The surface of the flagellar secretion chaperone FliS that this binder covers is mostly helical. Leucines, isoleucines and aromatic side chains make up much of it, with charged residues around them, and it extends toward the target's N-terminus. The binder is an 80-residue miniprotein. All structures and binding outcomes here are computed predictions, and none comes from an experiment.

Target sequence: MNGLQAYQRVNTQTSIVDADPHKLIQLLYDGALERINMAKARMQAKDFEGKGRLISKTMEIVGGLRSFLDFEKGGELAERLETLYDYMERTLFEANRYNDAAKLDEVARLLRQIKEGWDGIRGEVLSGQQAAV

Starting binder sequence: VSDDRESIAELERRFDESDDPEVSRRYIERAKEAADEAAERRGLPPFYYWAASSPRFIRLIQRVASGLDPRRRRRRRRRA

Computed backbone of the complex, before any changes:
Amino acid sequence: MNGLQAYQRVNTQTSIVDADPHKLIQLLYDGALERINMAKARMQAKDFEGKGRLISKTMEIVGGLRSFLDFEKGGELAERLETLYDYMERTLFEANRYNDAAKLDEVARLLRQIKEGWDGIRGEVLSGQQAAV
Amino acid sequence: VSDDRESIAELERRFDESDDPEVSRRYIERAKEAADEAAERRGLPPFYYWAASSPRFIRLIQRVASGLDPRRRRRRRRRA
Repeated sequence: MNGLQAYQRVNTQTSIVDADPHKLIQLLYDGALERINMAKARMQAKDFEGKGRLISKTMEIVGGLRSFLDFEKGGELAERLETLYDYMERTLFEANRYNDAAKLDEVARLLRQIKEGWDGIRGEVLSGQQAAV
Repeated sequence: VSDDRESIAELERRFDESDDPEVSRRYIERAKEAADEAAERRGLPPFYYWAASSPRFIRLIQRVASGLDPRRRRRRRRRA
């Protein structure tokens, strides 16, 4: 393209660059799901402080995912994801306040559905089909 | 030190081990930065953008979000 010219794209990337953009987001989904499972275990053990910390960390991950949204380029997808993430944050807050394991299960179910969809497009992300342009 | 910004692996470890919300915030921000940098290095748009270009992903998210609509939740209960 314009400015391209001179540089001669140097592909000096190392194995650390295998940290692909798709994997980095998978880690956030998996991290949230792991913390929900741990929070349920802490709730059963009556470790309400430990449970609260884990739920708060989960809410921070969901809030981060929500902050990644680009409404100008993402359009309706971004609006739908915002609705889902907002609902999850509210539901996590209630689960924490009332020690409600069923609300944790509901958030986990939604996260798994989103993660399954995210995992399903991994091939499209990593193919680099758009790199030709 | 200029290198403390780069260690996403170290931030991931601290994220797993720490309940400090600042550690979580820094890890999450670094993960977003790394994802955008990796997309740029591959000549791809920011990762959320091409996810928005995937019809499969869009349809899945629309279906999941529709499950929160009170009208659709009532329909699902009645049909289930």

Substitutions always refer to the binder. Each mutant is built from, and compared with, the current lead, which is initially the starting design.

The P21Y/K32M/F57I change is predicted to hurt binding. In the lead, binder Phe57 sits among target Leu77, Gly117, Trp118 and Ile121, and Lys32 lies against target Phe68. Isoleucine may fill the ring's space poorly, but the mutant has no reliable pose from which to assign blame.

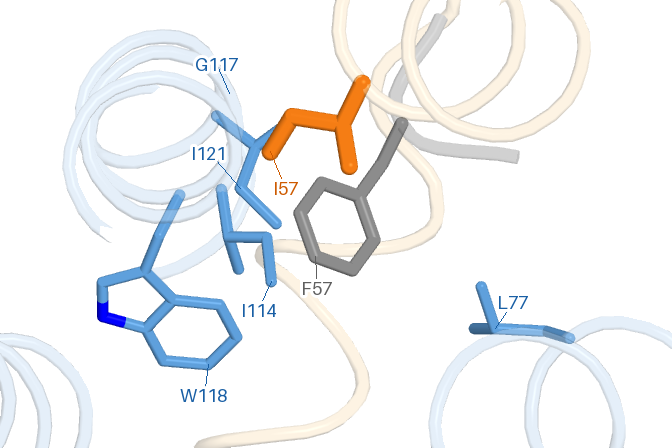
F57I, overlaid on the lead's pose, near target Leu77, Trp118 and Ile121, with the old side chain gray, the new one orange and target residues blue. The close-ups each come from a single predicted structure, whose polar contacts are dashed; the discussion ignores those that don't recur across predictions.

P21R/S24E/R41E probably makes no difference to binding. In the binder's second helix, Arg21 gains a salt bridge to target Glu60, and Glu24 gains one to target Lys57. However, Glu24 also replaces a hydrogen bond to Glu60 with a close approach of like charges, which may cancel the benefit. Position 41 has no steady contact in either form.

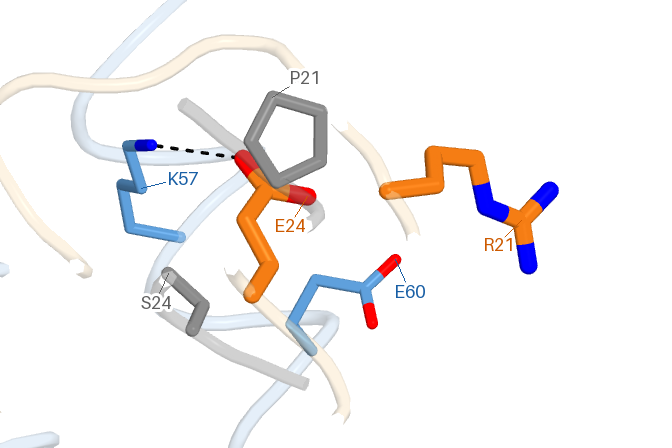
S24E and P21R beside target Lys57 and Glu60.

Against the current lead, K32T/R41Y/I61Y likely loses heavily on binding. Ile61, in the binder's fourth helix, nestles among target Leu77, Arg80, Leu81 and Ile114, where a larger, polar-tipped tyrosine may not fit. Threonine also shortens the side chain facing target Phe68. With the mutant's placement uncertain, both explanations remain conjecture.

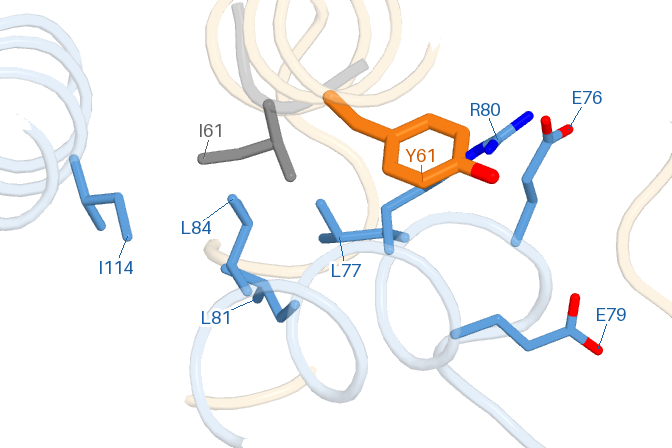
I61Y, overlaid on the lead's pose, among target Leu77, Arg80, Leu81 and Ile114.

The computed verdict on D19H/R42D is greatly reduced binding. The binder's loop residue Asp19 originally rests against target Arg53, while Arg42 only grazes target Val17, Asp20 and Pro21. An aspartate at 42 could repel Asp20, but no dependable pose emerges, and such light contacts hardly explain so large a loss.

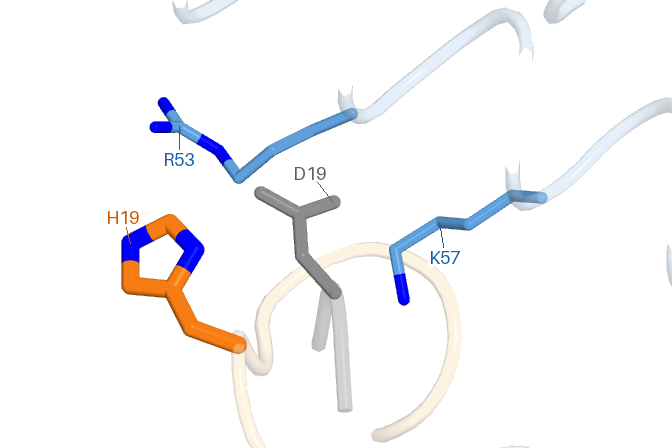
D19H near target Arg53 and Lys57.

Incorporating R41H/L44Y/L68F is expected to reduce affinity. In the lead, binder Leu44 touches target Gly128, and binder Leu68 meets target Leu84, Tyr87 and Leu110. Aromatic rings may be too bulky at either site, although the modelled complex is too uncertain to show it.

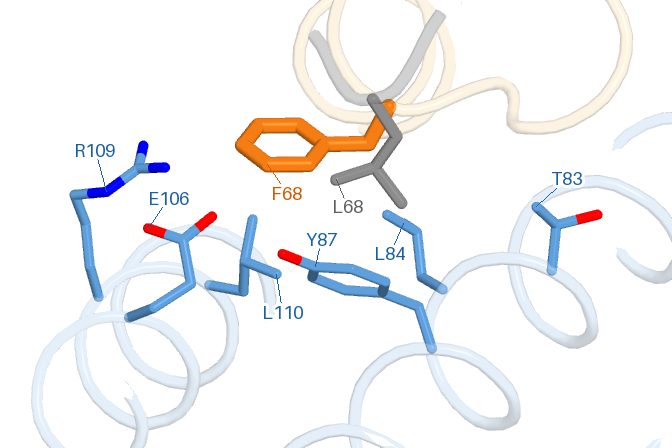
L68F near target Leu84, Tyr87 and Leu110.

The G43W/S54L change is predicted to hurt binding severely, and the binder has no convincing placement. Both positions lie in loops. Leucine cannot reproduce the hydrogen bond from binder Ser54 to target Glu124. Gly43 has no steady target contact, but glycine permits turns that tryptophan may resist.

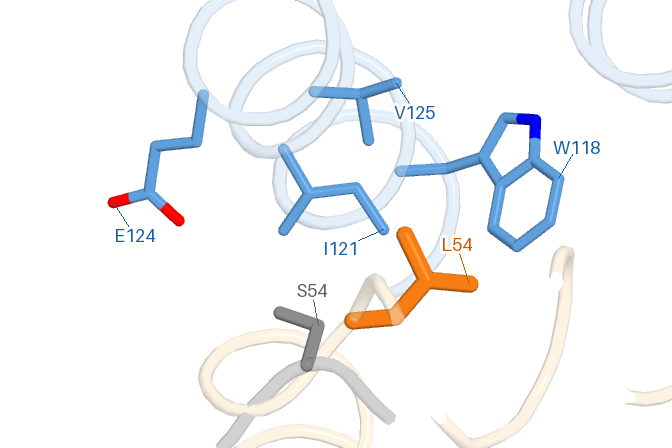
S54L near target Trp118, Ile121, Glu124 and Val125.

R41L/F47I probably leaves binding unchanged. Phe47, in the binder's third helix, contacts target Ile25, Phe68 and Trp118; isoleucine keeps Trp118 and picks up target Pro21. The site seems to accept either hydrophobic shape. Position 41 again has no steady partner, and the starting design remains the lead.

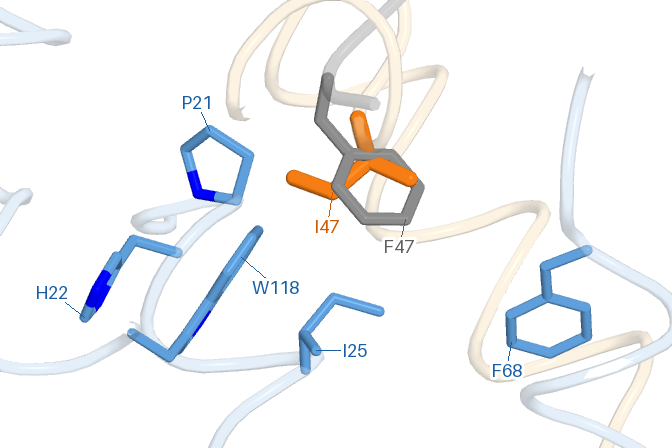
F47I among target Pro21, Ile25, Phe68 and Trp118.

Against the current lead, I28L/R42F/F57Y likely loses on binding. Binder Ile28 lies over target Glu60, Ile61, Gly64 and Phe68, and leucine shifts its branch point. Tyrosine at 57 adds a hydroxyl in nonpolar surroundings, while phenylalanine at 42 removes a charge near target Asp20. Any of these could matter, as the pose is unresolved.

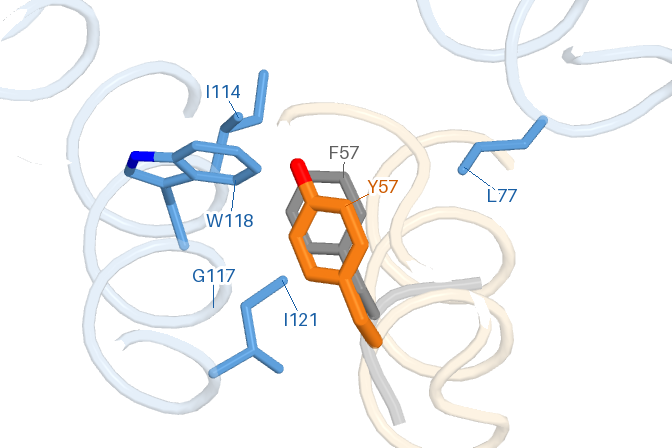
F57Y among target Leu77, Gly117, Trp118 and Ile121.

The computed verdict on D19P/K32L is greatly improved binding. Where binder Lys32 touched only target Phe68, Leu32 also reaches target Leu28 and Leu65, a patch well suited to an uncharged side chain. Pro19 gives up the contact with target Arg53 but may stiffen its loop. Binder Tyr27 and Ile28 lose some packing, while the backbones of binder Glu6 and Ile8 gain hydrogen bonds to those of target Ile16 and Thr14. The credit cannot be divided, and both substitutions enter the lead.

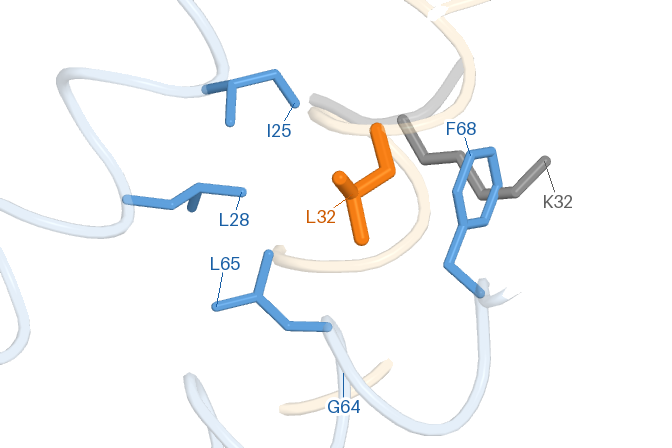
K32L among target Leu28, Leu65 and Phe68.

Incorporating I8V/R30S is expected to reduce affinity sharply. Ile8, in the binder's first helix, contacts target Thr12, Thr14, Ile16, Leu24 and Leu27. Valine, one carbon smaller, keeps the backbone bond to Thr14 but packs only against Ile16 and Leu27, and binder Ala9 loses its backbone bond to Thr12. Since Arg30 merely brushed target Ile16, a loosened grip around position 8 is the more plausible cause.

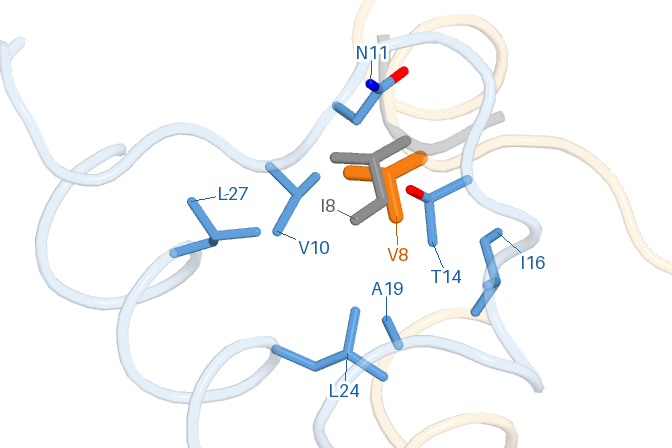
I8V among target Thr14, Ile16, Leu24 and Leu27.

The Y49E/W50Q/L68V change is predicted to help binding. In the binder's third helix, Glu49 keeps tyrosine's contact with target Lys73 and adds a salt bridge. Gln50 trades tryptophan's packing against target Glu124 and Val125 for a hydrogen bond to target His22. Binder Val68 retains target Tyr87 and exchanges Leu84 for Leu110. Polar partners may suit this edge of the interface better than large rings do. All three substitutions are carried forward.

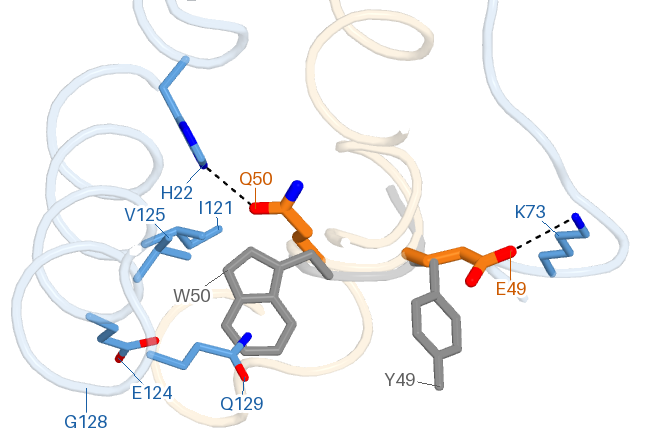
W50Q and Y49E with target His22, Lys73, Glu124 and Val125.

F15A/A51S/S54A probably impairs binding severely. Binder Ala15 preserves the backbone hydrogen bond to target Lys57 but loses the ring's packing against Lys57, Glu60 and Ile61. Ser51 barely reaches target Trp118, which alanine contacted, whereas position 54 stays against target Ile121. The backbone bonds from binder Glu6 and Ile8 also vanish, suggesting that the damage spreads along the chain.

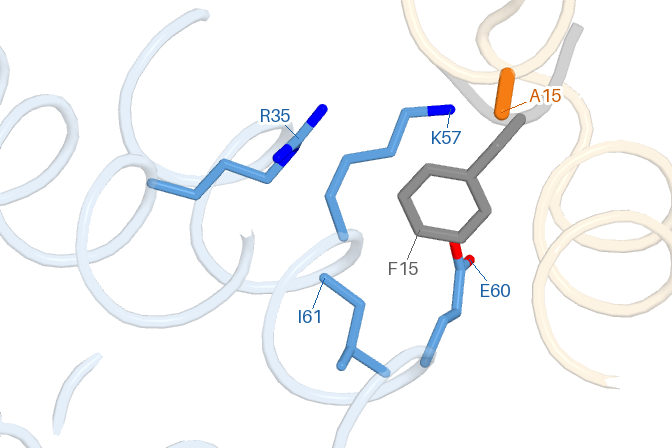
F15A beside target Lys57, Glu60 and Ile61.

Against the current lead, L32A/Y48V likely loses on binding. Binder Ala32 still touches target Phe68 but falls short of Leu28 and Leu65, undoing the packing that leucine added. Binder Val48 leaves tyrosine's partners, target Leu69 and Asp70, for Lys73 and Gly74. The bond from binder Gln50 to target His22 is also lost. Both smaller side chains may leave space unfilled.

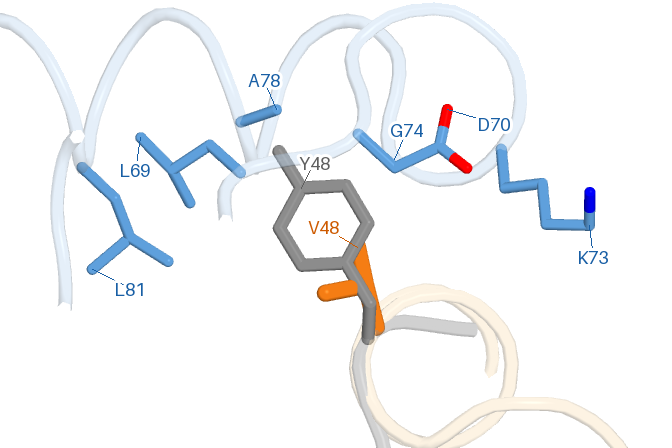
Y48V near target Leu69, Asp70, Lys73 and Gly74.

The computed verdict on F15I/E33N/D69N is greatly reduced binding. Like alanine, isoleucine at 15 keeps the backbone bond but not the packing against target Lys57, Glu60 and Ile61, which suggests that hydrophobicity alone is insufficient here. Binder Glu12 also loses its salt bridge to target Arg35, and Asn33 largely withdraws from target Phe68. Position 69 has no steady contact before or after.

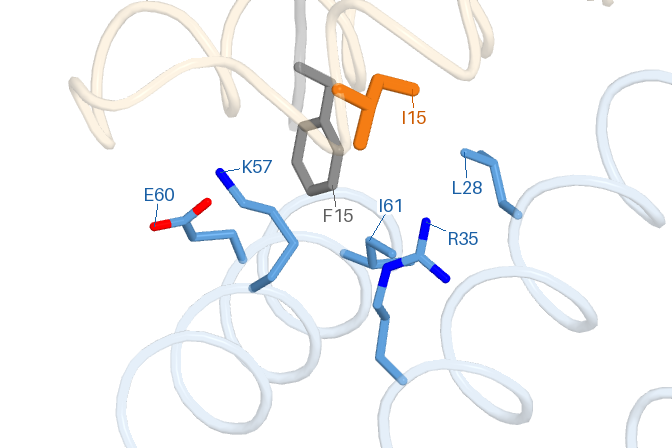
F15I near target Arg35, Lys57, Glu60 and Ile61.

Incorporating R5K/E12D/A38K is expected to reduce affinity sharply. Binder Asp12 retains the salt bridge to target Arg35, and position 5 had little contact to lose. Lys38 replaces alanine's packing against target Pro21 with a hydrogen bond to the backbone of target Val17. Meanwhile, binder Ala35 and Ala39 lose target Leu24 and Pro21, respectively, and Leu32 changes partners. The long lysine may be displacing the second helix.

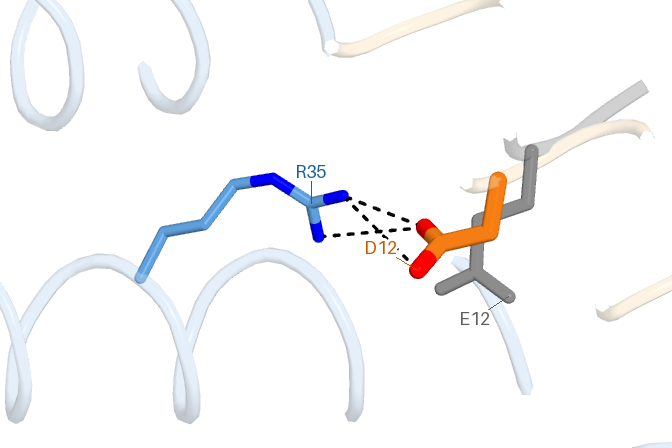
E12D beside target Arg35.

The E29L/A65S/S66D change is predicted to help binding. Binder Leu29 exchanges glutamate's hydrogen bond to target Ser67 for packing against Ser67 and Phe68, extending the nonpolar cover of that ring. In the binder's fourth helix, Ser65 keeps target Leu84 and adds a hydrogen bond to target Arg80. Asp66 forms a salt bridge to the same arginine, where serine had no steady partner. Either region may supply the gain, and all three substitutions join the lead.

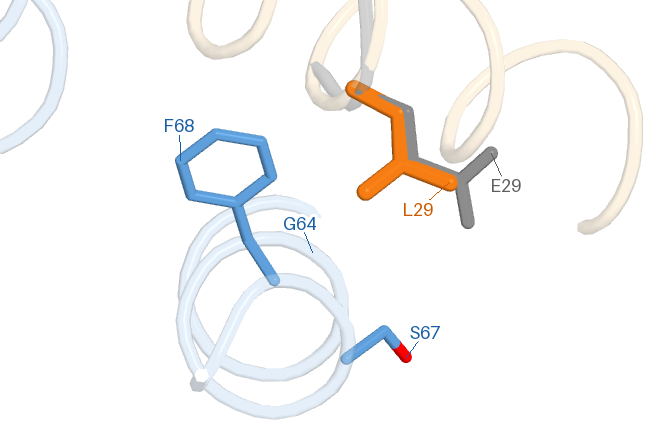
E29L beside target Gly64, Ser67 and Phe68.

R25E/L29M/R42L probably impairs binding. Binder Met29 keeps target Ser67 and Phe68 and adds Gly64, and position 42 stays against target Pro21, so lost packing does not explain the result. Charge might: removing the arginines and placing Glu25 near target Glu60 could be unfavorable, although that contact is faint.

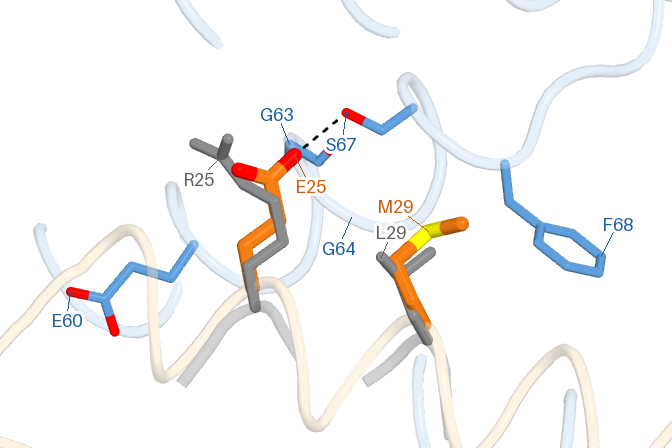
L29M and R25E near target Glu60, Gly64, Ser67 and Phe68.

Against the current lead, I28A/A35L/S54A likely loses heavily on binding. Alanine at 28 removes most of a side chain resting on target Leu28, Ile61 and Gly64. Leucine at 35 adds bulk where alanine already meets target Pro21, Leu24 and Ile25, and Ala54 cannot hydrogen bond to target Glu124. A cavity, a clash and a lost bond are all possible, but no trustworthy pose distinguishes them.

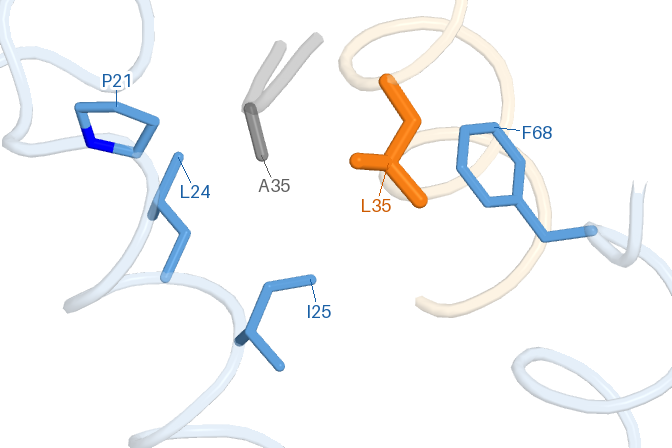
A35L, overlaid on the lead's pose, against target Pro21, Leu24 and Ile25.

The computed verdict on A51G/V64L is essentially unchanged binding. Position 51 only skims the target in either form. Binder Leu64 keeps target Leu84 and Gln113 and reaches Leu110, but binder Val68 loses that same leucine, so the packing seems merely redistributed. The lead stays as it is.

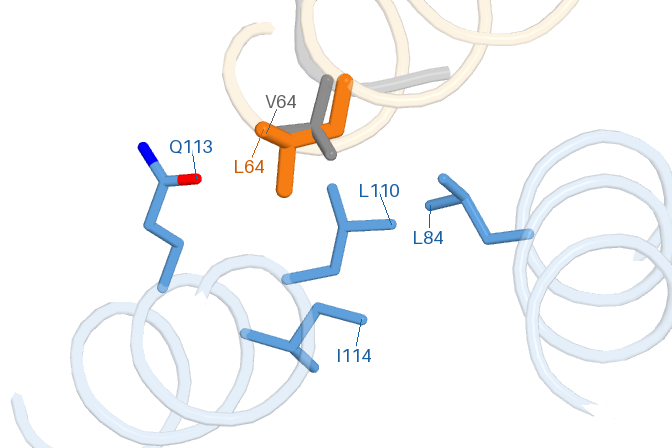
V64L among target Leu84, Leu110, Gln113 and Ile114.

The best design overall is therefore D19P/E29L/K32L/Y49E/W50Q/A65S/S66D/L68V. It is predicted to bind far better than the starting design, with a confidently modelled interface.

Final binder sequence: VSDDRESIAELERRFDESPDPEVSRRYILRALEAADEAAERRGLPPFYEQAASSPRFIRLIQRVSDGVDPRRRRRRRRRA

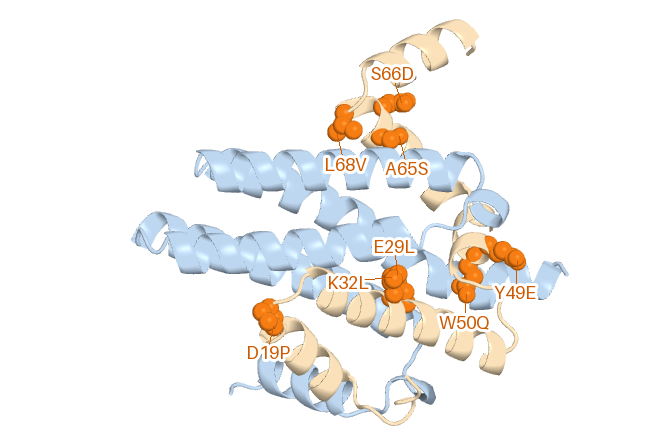
The final complex, with the target pale blue, the binder pale orange and side chains that differ from the start shown as orange spheres.

Because every mutant combines substitutions, the preferences of single positions are inferences. The predictions favor a binder with well-fitted hydrophobic side chains at the heart of the interface. Ile8 lies against target Ile16, Leu24 and Leu27, supported by backbone pairing with the target's N-terminal segment, and the Phe15 ring covers target Lys57, Glu60 and Ile61. Binder Ile28, Leu29 and Leu32 occupy the patch formed by target Leu28, Ile61, Leu65 and Phe68. Binder Phe57 and Ile61 fill the surface spanning target Leu77, Ile114 and Trp118, while small alanines at 35 and 38 let the second helix lie close to target Pro21.

At the margins, the predictions favor complementary polar groups: acids at binder positions 12, 49 and 66 for target Arg35, Lys73 and Arg80, and hydrogen bonds from Gln50, Ser54 and Ser65 to target His22, Glu124 and Arg80. Positions 41, 47 and 64 appear tolerant of the modest range that gave unchanged predictions. The changes to avoid are shrinking residues 8, 15, 28, 32 or 48, reshaping Phe57, adding bulk at 35, 38 or 61, and bringing extra negative charge toward target Glu60 without a compensating partner.